Researcher: The target is the forespore capture DNA-binding protein RefZ, from Bacillaceae.

Target sequence: MSQKTKEKVANAAVHLFYLKGFHGTSVRDIASSAKVNVSMISYYFKNKQGLLEHLIIDYYETYLQELEHTQAEFDTTDNPKDQMNQLIDVIIHYKYEHHQFTSFIQRELSKDNVLVRELLVTYLAKEKFILEEVFLRLFTSSSRSTIEKEMLFFQLYGLLHIPFNMSYEWKNVVGMNRSTDVYIDTYKRSIKQWLETLMVSEKDT

Starting minibinder sequence: GKKKIRINFIDRYKISDDSQMYLLQFVPEDGDPDDIRYKVTVISDGHVKRYKLKAKTLDEALAEAERFAEKLRRQ

Modeller: All structures and outcomes here are computed predictions about the binding interface, not measurements.

Researcher: The first mutant combines L24→T and I43→V. Binder L24 rests against target T122, and binder I43 against target I57, L119 and Y123. What happens?

Modeller: The pair is predicted to be harmless but no improvement, so the starting design stays the baseline. T24 only grazes target T122, and V43 keeps just I57. Binder K39 gains a salt bridge to target E118, which may offset the lost packing.

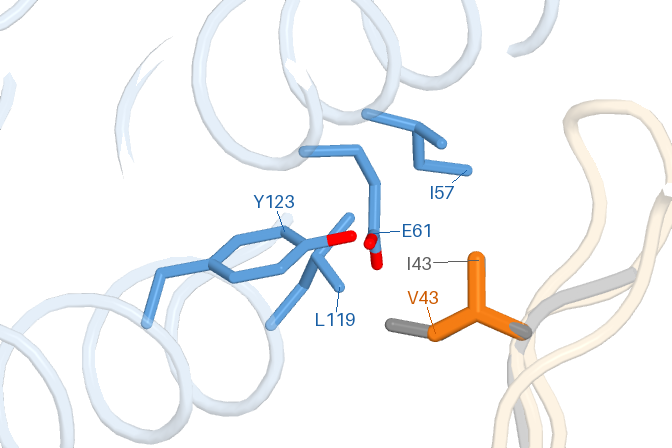
Binder I43→V beside target I57, E61, L119 and Y123, with the old side chain gray, the new one orange and target residues blue. In every panel, a dashed line is a polar contact in that particular model; only those that persist from model to model count as bonds in the text.

Researcher: What about R6→I in the binder's first strand, where the arginine has no steady target contact?

Modeller: It is predicted to be helpful and becomes the baseline. I6 merely brushes target R117, but the binder shifts. Its I5 gains a backbone hydrogen bond to R117, its I7 packs against that same residue, and its L24 meets target E118. Binder F9 leaves target K126, and binder Y22 loses target E61 and Y123. The benefit probably comes from this repositioning more than from the isoleucine's own contact.

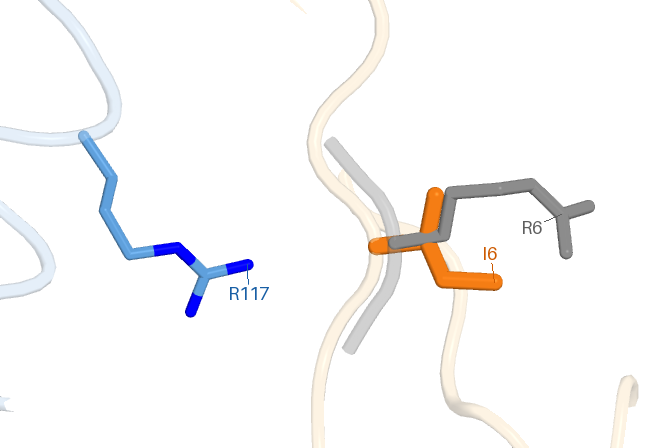
Binder R6→I near target R117, with the old binder laid onto the new pose.

Researcher: Next come I5→E and R50→E. Binder I5 has that backbone bond to target R117. Binder R50, in the fourth strand, forms salt bridges with target E53 and E118, lies against target L115 and hydrogen-bonds to its backbone.

Modeller: Together they are predicted to be very harmful, and neither is kept. The pose moves, E5 has no lasting contact, and E50 sits against the like-charged target E118. Binder I7, L24 and F26 lose packing on target R117 or E118, although some starting contacts return. Charge repulsion is a likely cause, but the two mutations are not separated.

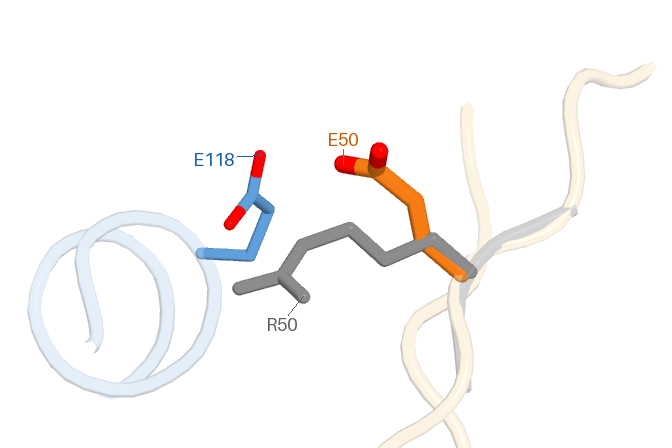
Binder R50→E near target E118, with the old binder laid onto the new pose.

Researcher: Binder T41, in the third strand, only skims target E118. How does T41→V fare?

Modeller: The prediction is neutral, so the baseline stands. V41 makes no steady target contact, though binder I7 picks up packing on E118. Valine is about the size of threonine and presumably reaches no farther.

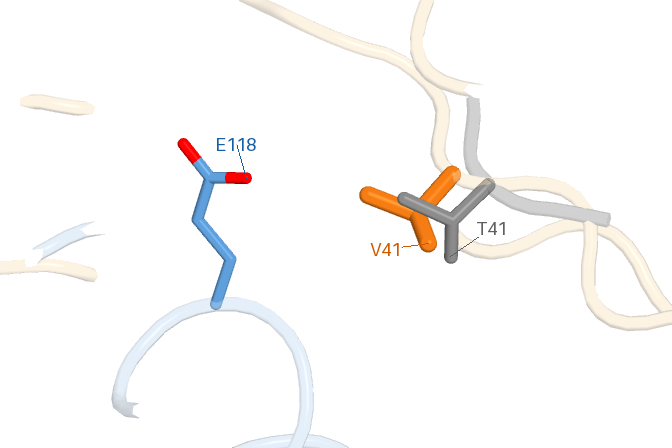
Binder T41→V near target E118.

Researcher: And I7→N? This first-strand isoleucine of the binder lies against target R117.

Modeller: That is predicted to be severely harmful, and I7 stays. The mutant cannot be placed on the target with confidence, so its contacts are unknown. A polar amide is probably a poor substitute for a hydrophobic side chain that can pack along an arginine's aliphatic stem.

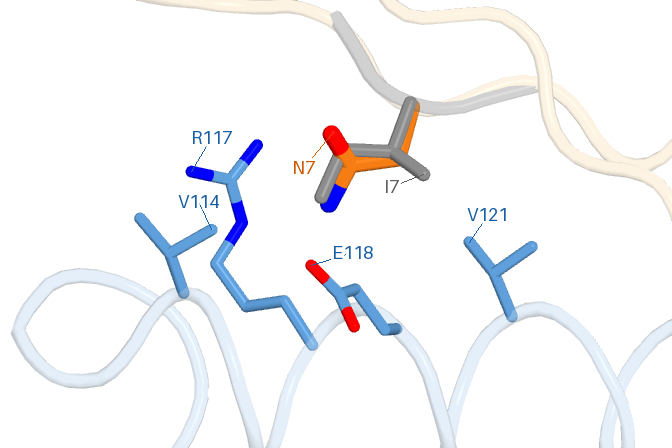
Binder I7→N laid onto the earlier design's pose, with target V114, R117, E118 and V121.

Researcher: Back at binder T41, with its glancing contact to target E118, what does T41→L do?

Modeller: Leucine is predicted to be helpful and joins R6→I in the baseline. L41 packs against E118, binder V48 gains target I57, and binder R12 is no longer close to the like-charged target K126. Since valine makes no difference here, the longer reach of leucine seems to matter more than hydrophobicity alone.

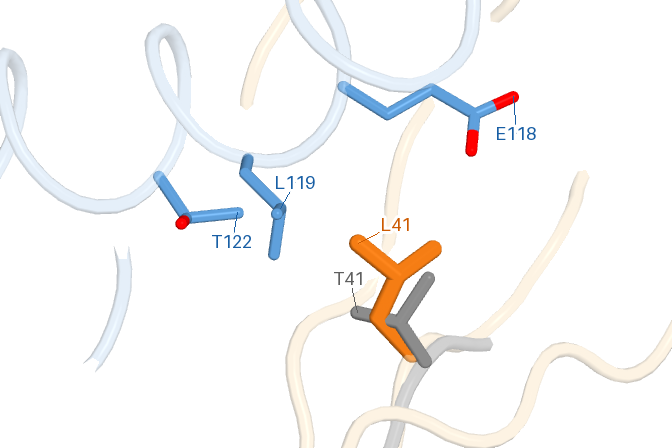
Binder T41→L with target E118, L119 and T122.

Researcher: Consider I7→M with R50→H. Binder I7 now touches target R117 and V121, while binder R50 still engages target E53, L115 and E118.

Modeller: A strongly harmful effect is predicted, so both are dropped. No reliable pose emerges. Methionine may fit less snugly than branched isoleucine, and the shorter, mostly uncharged histidine is unlikely to reproduce arginine's salt bridges. Either mutation, or both, could be responsible.

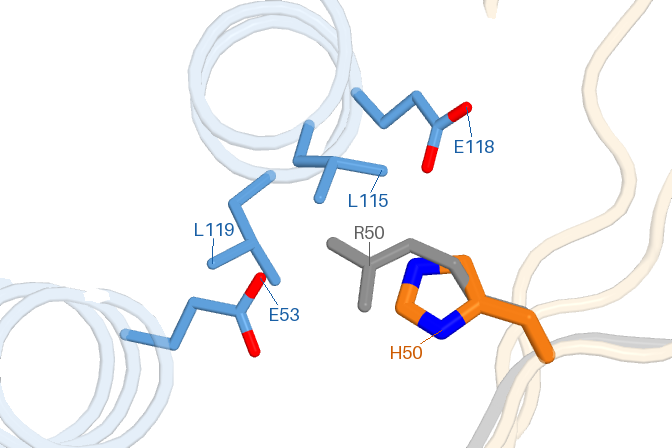
Binder R50→H laid onto the earlier design's pose, with target E53, L115, E118 and L119.

Researcher: What of D11→Q, at a first-strand binder position with no stable target contact?

Modeller: It is predicted to be harmless, without a gain, and is not adopted. Glutamine finds no partner on the target either, which probably explains why removing the charge matters so little.

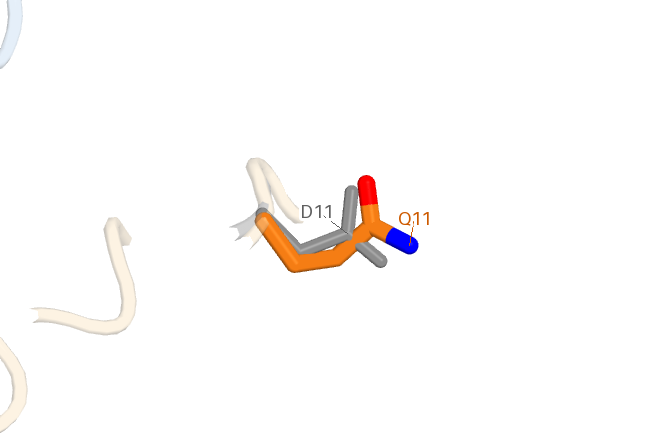
Binder D11→Q, with no target residue close enough to draw.

Researcher: In the same strand, binder N8 lightly touches target V121. How about N8→M?

Modeller: This one comes out neutral in the prediction, leaving the baseline as it is. Methionine also just grazes V121. Neighbouring side chains in a strand point to opposite faces, so position 8 may be poorly oriented to join the packing made by binder I7.

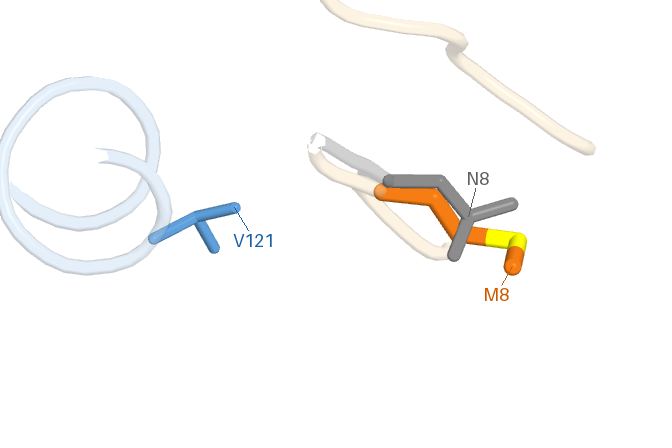
Binder N8→M near target V121.

Researcher: Now take N8→Q with F26→H. Binder N8 has that light touch on target V121, and binder F26, in the second strand, rests on target E118.

Modeller: The combination is predicted to be helpful, and both enter the baseline. Q8 has no steady target contact. H26 keeps the packing on E118 and adds a hydrogen bond to it, while binder I7 also gains packing there. A ring that can donate a hydrogen bond suits a glutamate, making histidine the plausible contributor, though it is not tested alone.

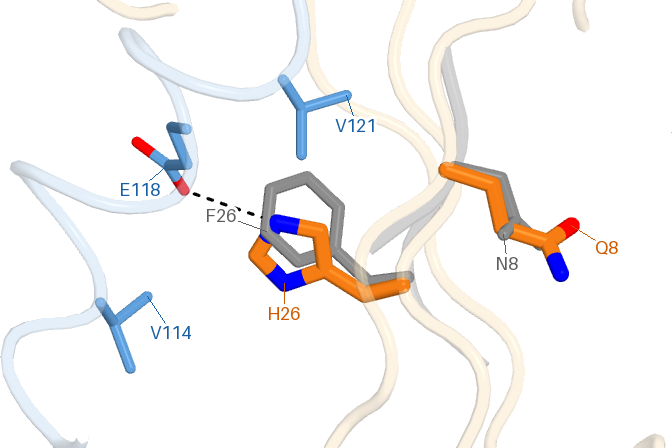
Binder F26→H and N8→Q with target V114, E118 and V121.

Researcher: What follows from R12→A and R50→Q? In this baseline, binder R12 in the first strand sits near the like-charged target K126. Binder R50 retains its salt bridges to target E53 and E118 and its hold on L115.

Modeller: This mutant is predicted to be harmful and is set aside. A12 has no lasting contact, and Q50 scarcely reaches target L115 and E118. Binder H26 also loses its packing on E118. Binder Y22 gains a hydrogen bond to target K126 and binder V48 meets L115, but these apparently do not compensate. The lost salt bridges are the likeliest cause, although the alanine may contribute.

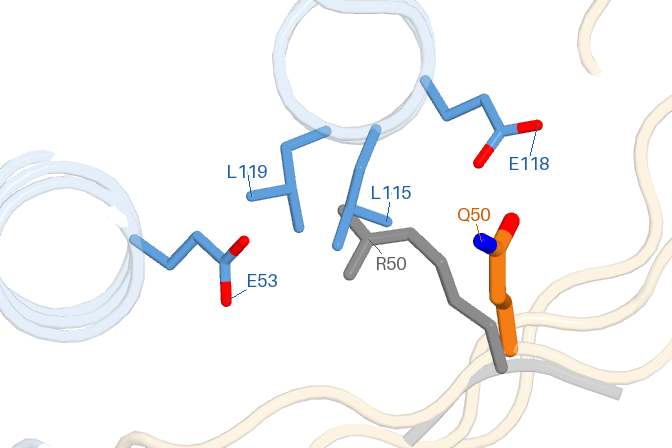
Binder R50→Q with target E53, L115, E118 and L119.

Researcher: Suppose R12→E comes with V40→A. Binder R12 is near target K126, and binder V40, in the third strand, has no steady contact across the interface.

Modeller: They are predicted to be harmless, with no advantage to carry forward. E12 forms a salt bridge with K126, and binder Y22 hydrogen-bonds to the same lysine, while A40 stays out of contact. Binder L41 loses its packing on target L119, so gains and losses may cancel.

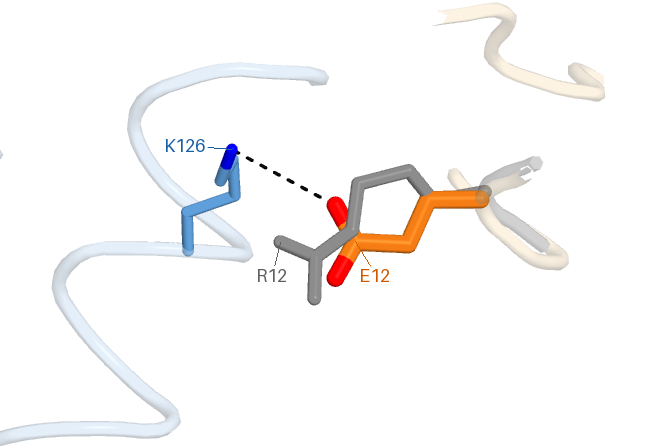
Binder R12→E near target K126.

Researcher: F68, in the binder's helix, makes no regular contact with the target. What does F68→L change?

Modeller: Its predicted effect is neutral, and phenylalanine stays. L68 does not engage the target either. Binder I43 gains packing on target Y123, but that seems too little to matter.

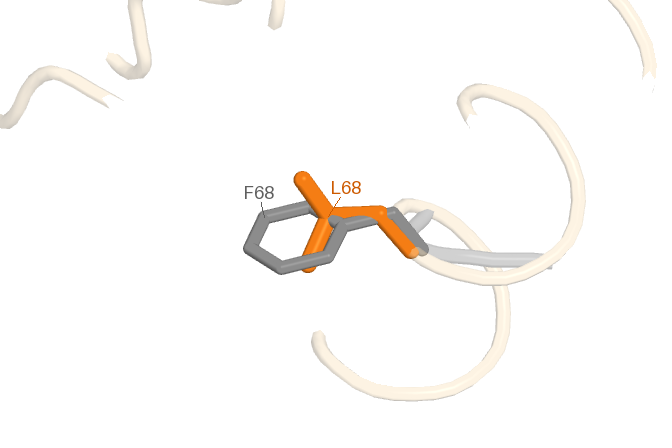
Binder F68→L, with no target residue close enough to draw.

Researcher: And K56→R, in a binder loop where the lysine has no steady target partner?

Modeller: The swap is predicted to be harmless, and the baseline is unchanged. Arginine keeps the positive charge and likewise finds no partner, so the interface presumably sees little difference.

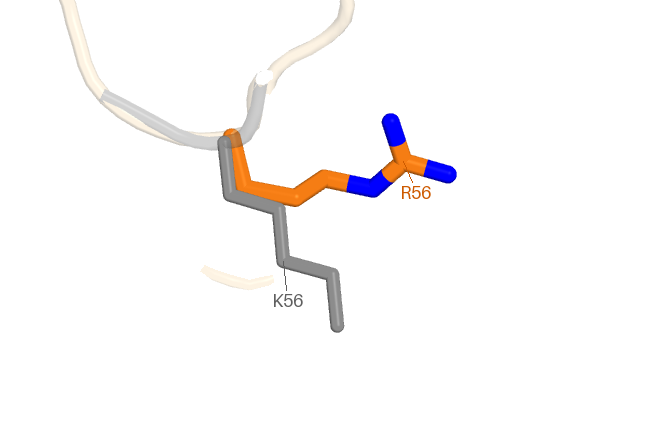
Binder K56→R, with no target residue near enough to show.

Researcher: How about D30→S in a binder loop, together with A61→G in its helix? Neither original residue holds a target contact.

Modeller: No real change is predicted, and neither is kept. The new residues also make no steady contact, which probably accounts for the result. Glycine can destabilize a helix, a cost that an assessment of the interface might miss.

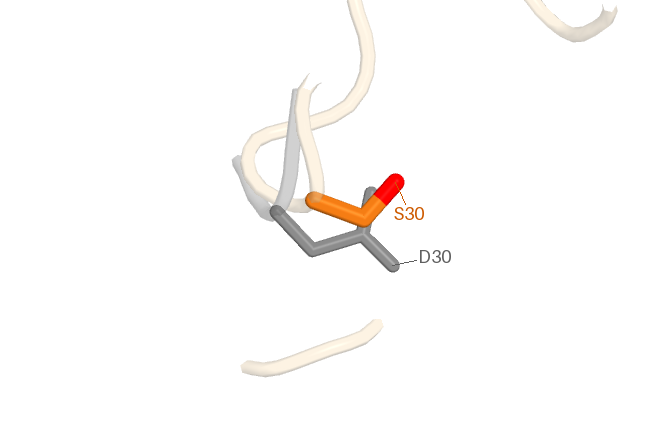
Binder D30→S, with no target residue close enough to draw.

Researcher: What does R12→E do by itself, replacing the binder arginine that lies near target K126?

Modeller: Alone it is predicted to be neutral, so R12 remains. The salt bridge to K126 appears again, as does the hydrogen bond from binder Y22, and binder F9 gains target F129. Once more, binder L41 loses target L119. That trade therefore does not need V40→A, and it may explain why a better charge match brings no net benefit.

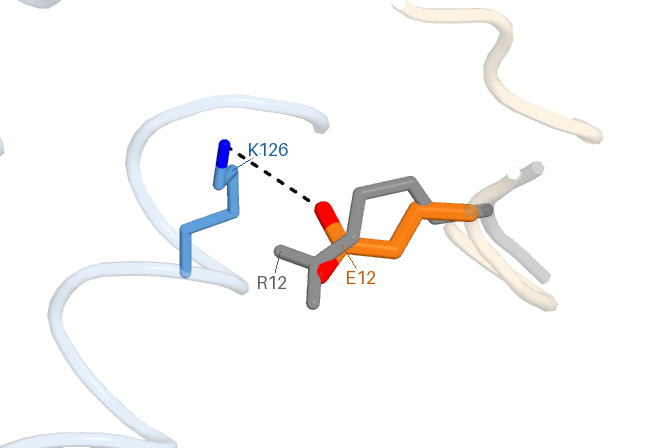
Binder R12→E beside target K126.

Researcher: Binder K3 sits in a loop without a stable target contact. What about K3→E?

Modeller: Reversing that charge is predicted to be harmless but gains nothing, so it is not retained. E3 makes no steady contact either, suggesting that the target is insensitive to the charge here.

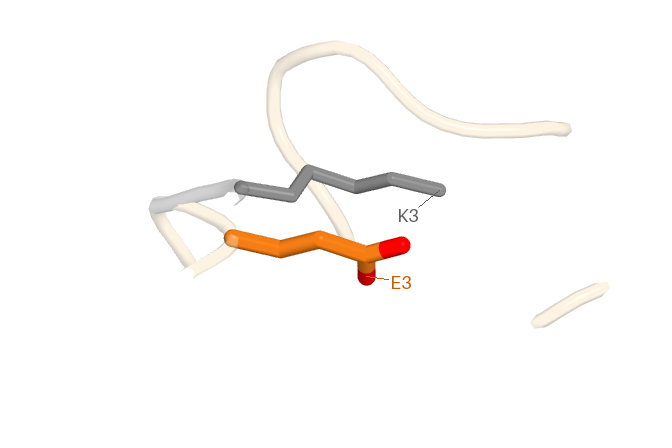
Binder K3→E, with no target residue near enough to show.

Researcher: Which design is best overall?

Modeller: The one carrying R6→I, N8→Q, F26→H and T41→L. It is predicted to be far better than the start, and its interface is modelled with confidence.

Final sequence: GKKKIIIQFIDRYKISDDSQMYLLQHVPEDGDPDDIRYKVLVISDGHVKRYKLKAKTLDEALAEAERFAEKLRRQ

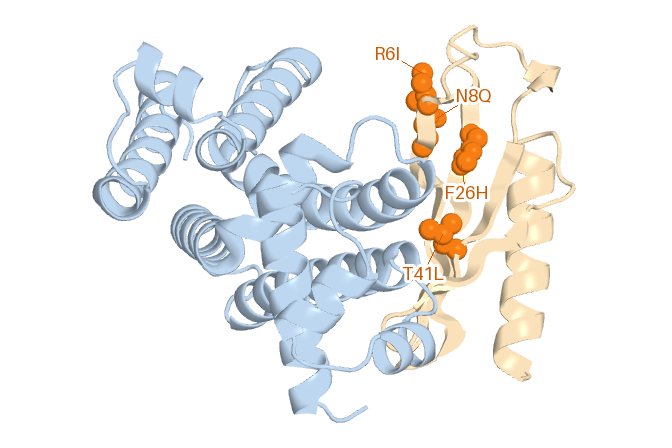
The whole final complex, with the target pale blue, the binder pale orange and side chains that differ from the start as orange spheres.

Researcher: What does this target want from a binder?

Modeller: The predictions favor a sheet laid across the target's helices, with target E118 at the centre. Around that glutamate, they favor hydrophobic packing from binder I7, L24 and L41, a hydrogen-bonding ring like H26, and positive charges at K39 and R50. Arginine suits position 50 because it also reaches target E53 and the backbone of target L115. At binder position 41, leucine is preferred to the shorter threonine or valine.

Isoleucine is favored at binder position 6, apparently for a pose in which the binder's I5 backbone bonds to target R117. Farther out, binder F9 and Y22 cover target T122, binder I43 and V48 cover target I57, and the binder's G46 backbone bonds to target H54, though none of these is tested alone.

The predictions argue against polar asparagine at binder position 7, and against giving up R50: every mutant replacing it fares worse, although each carries a second mutation. They show no net reward for pairing binder position 12 with target K126, or for the loop and helix mutations tried away from the interface.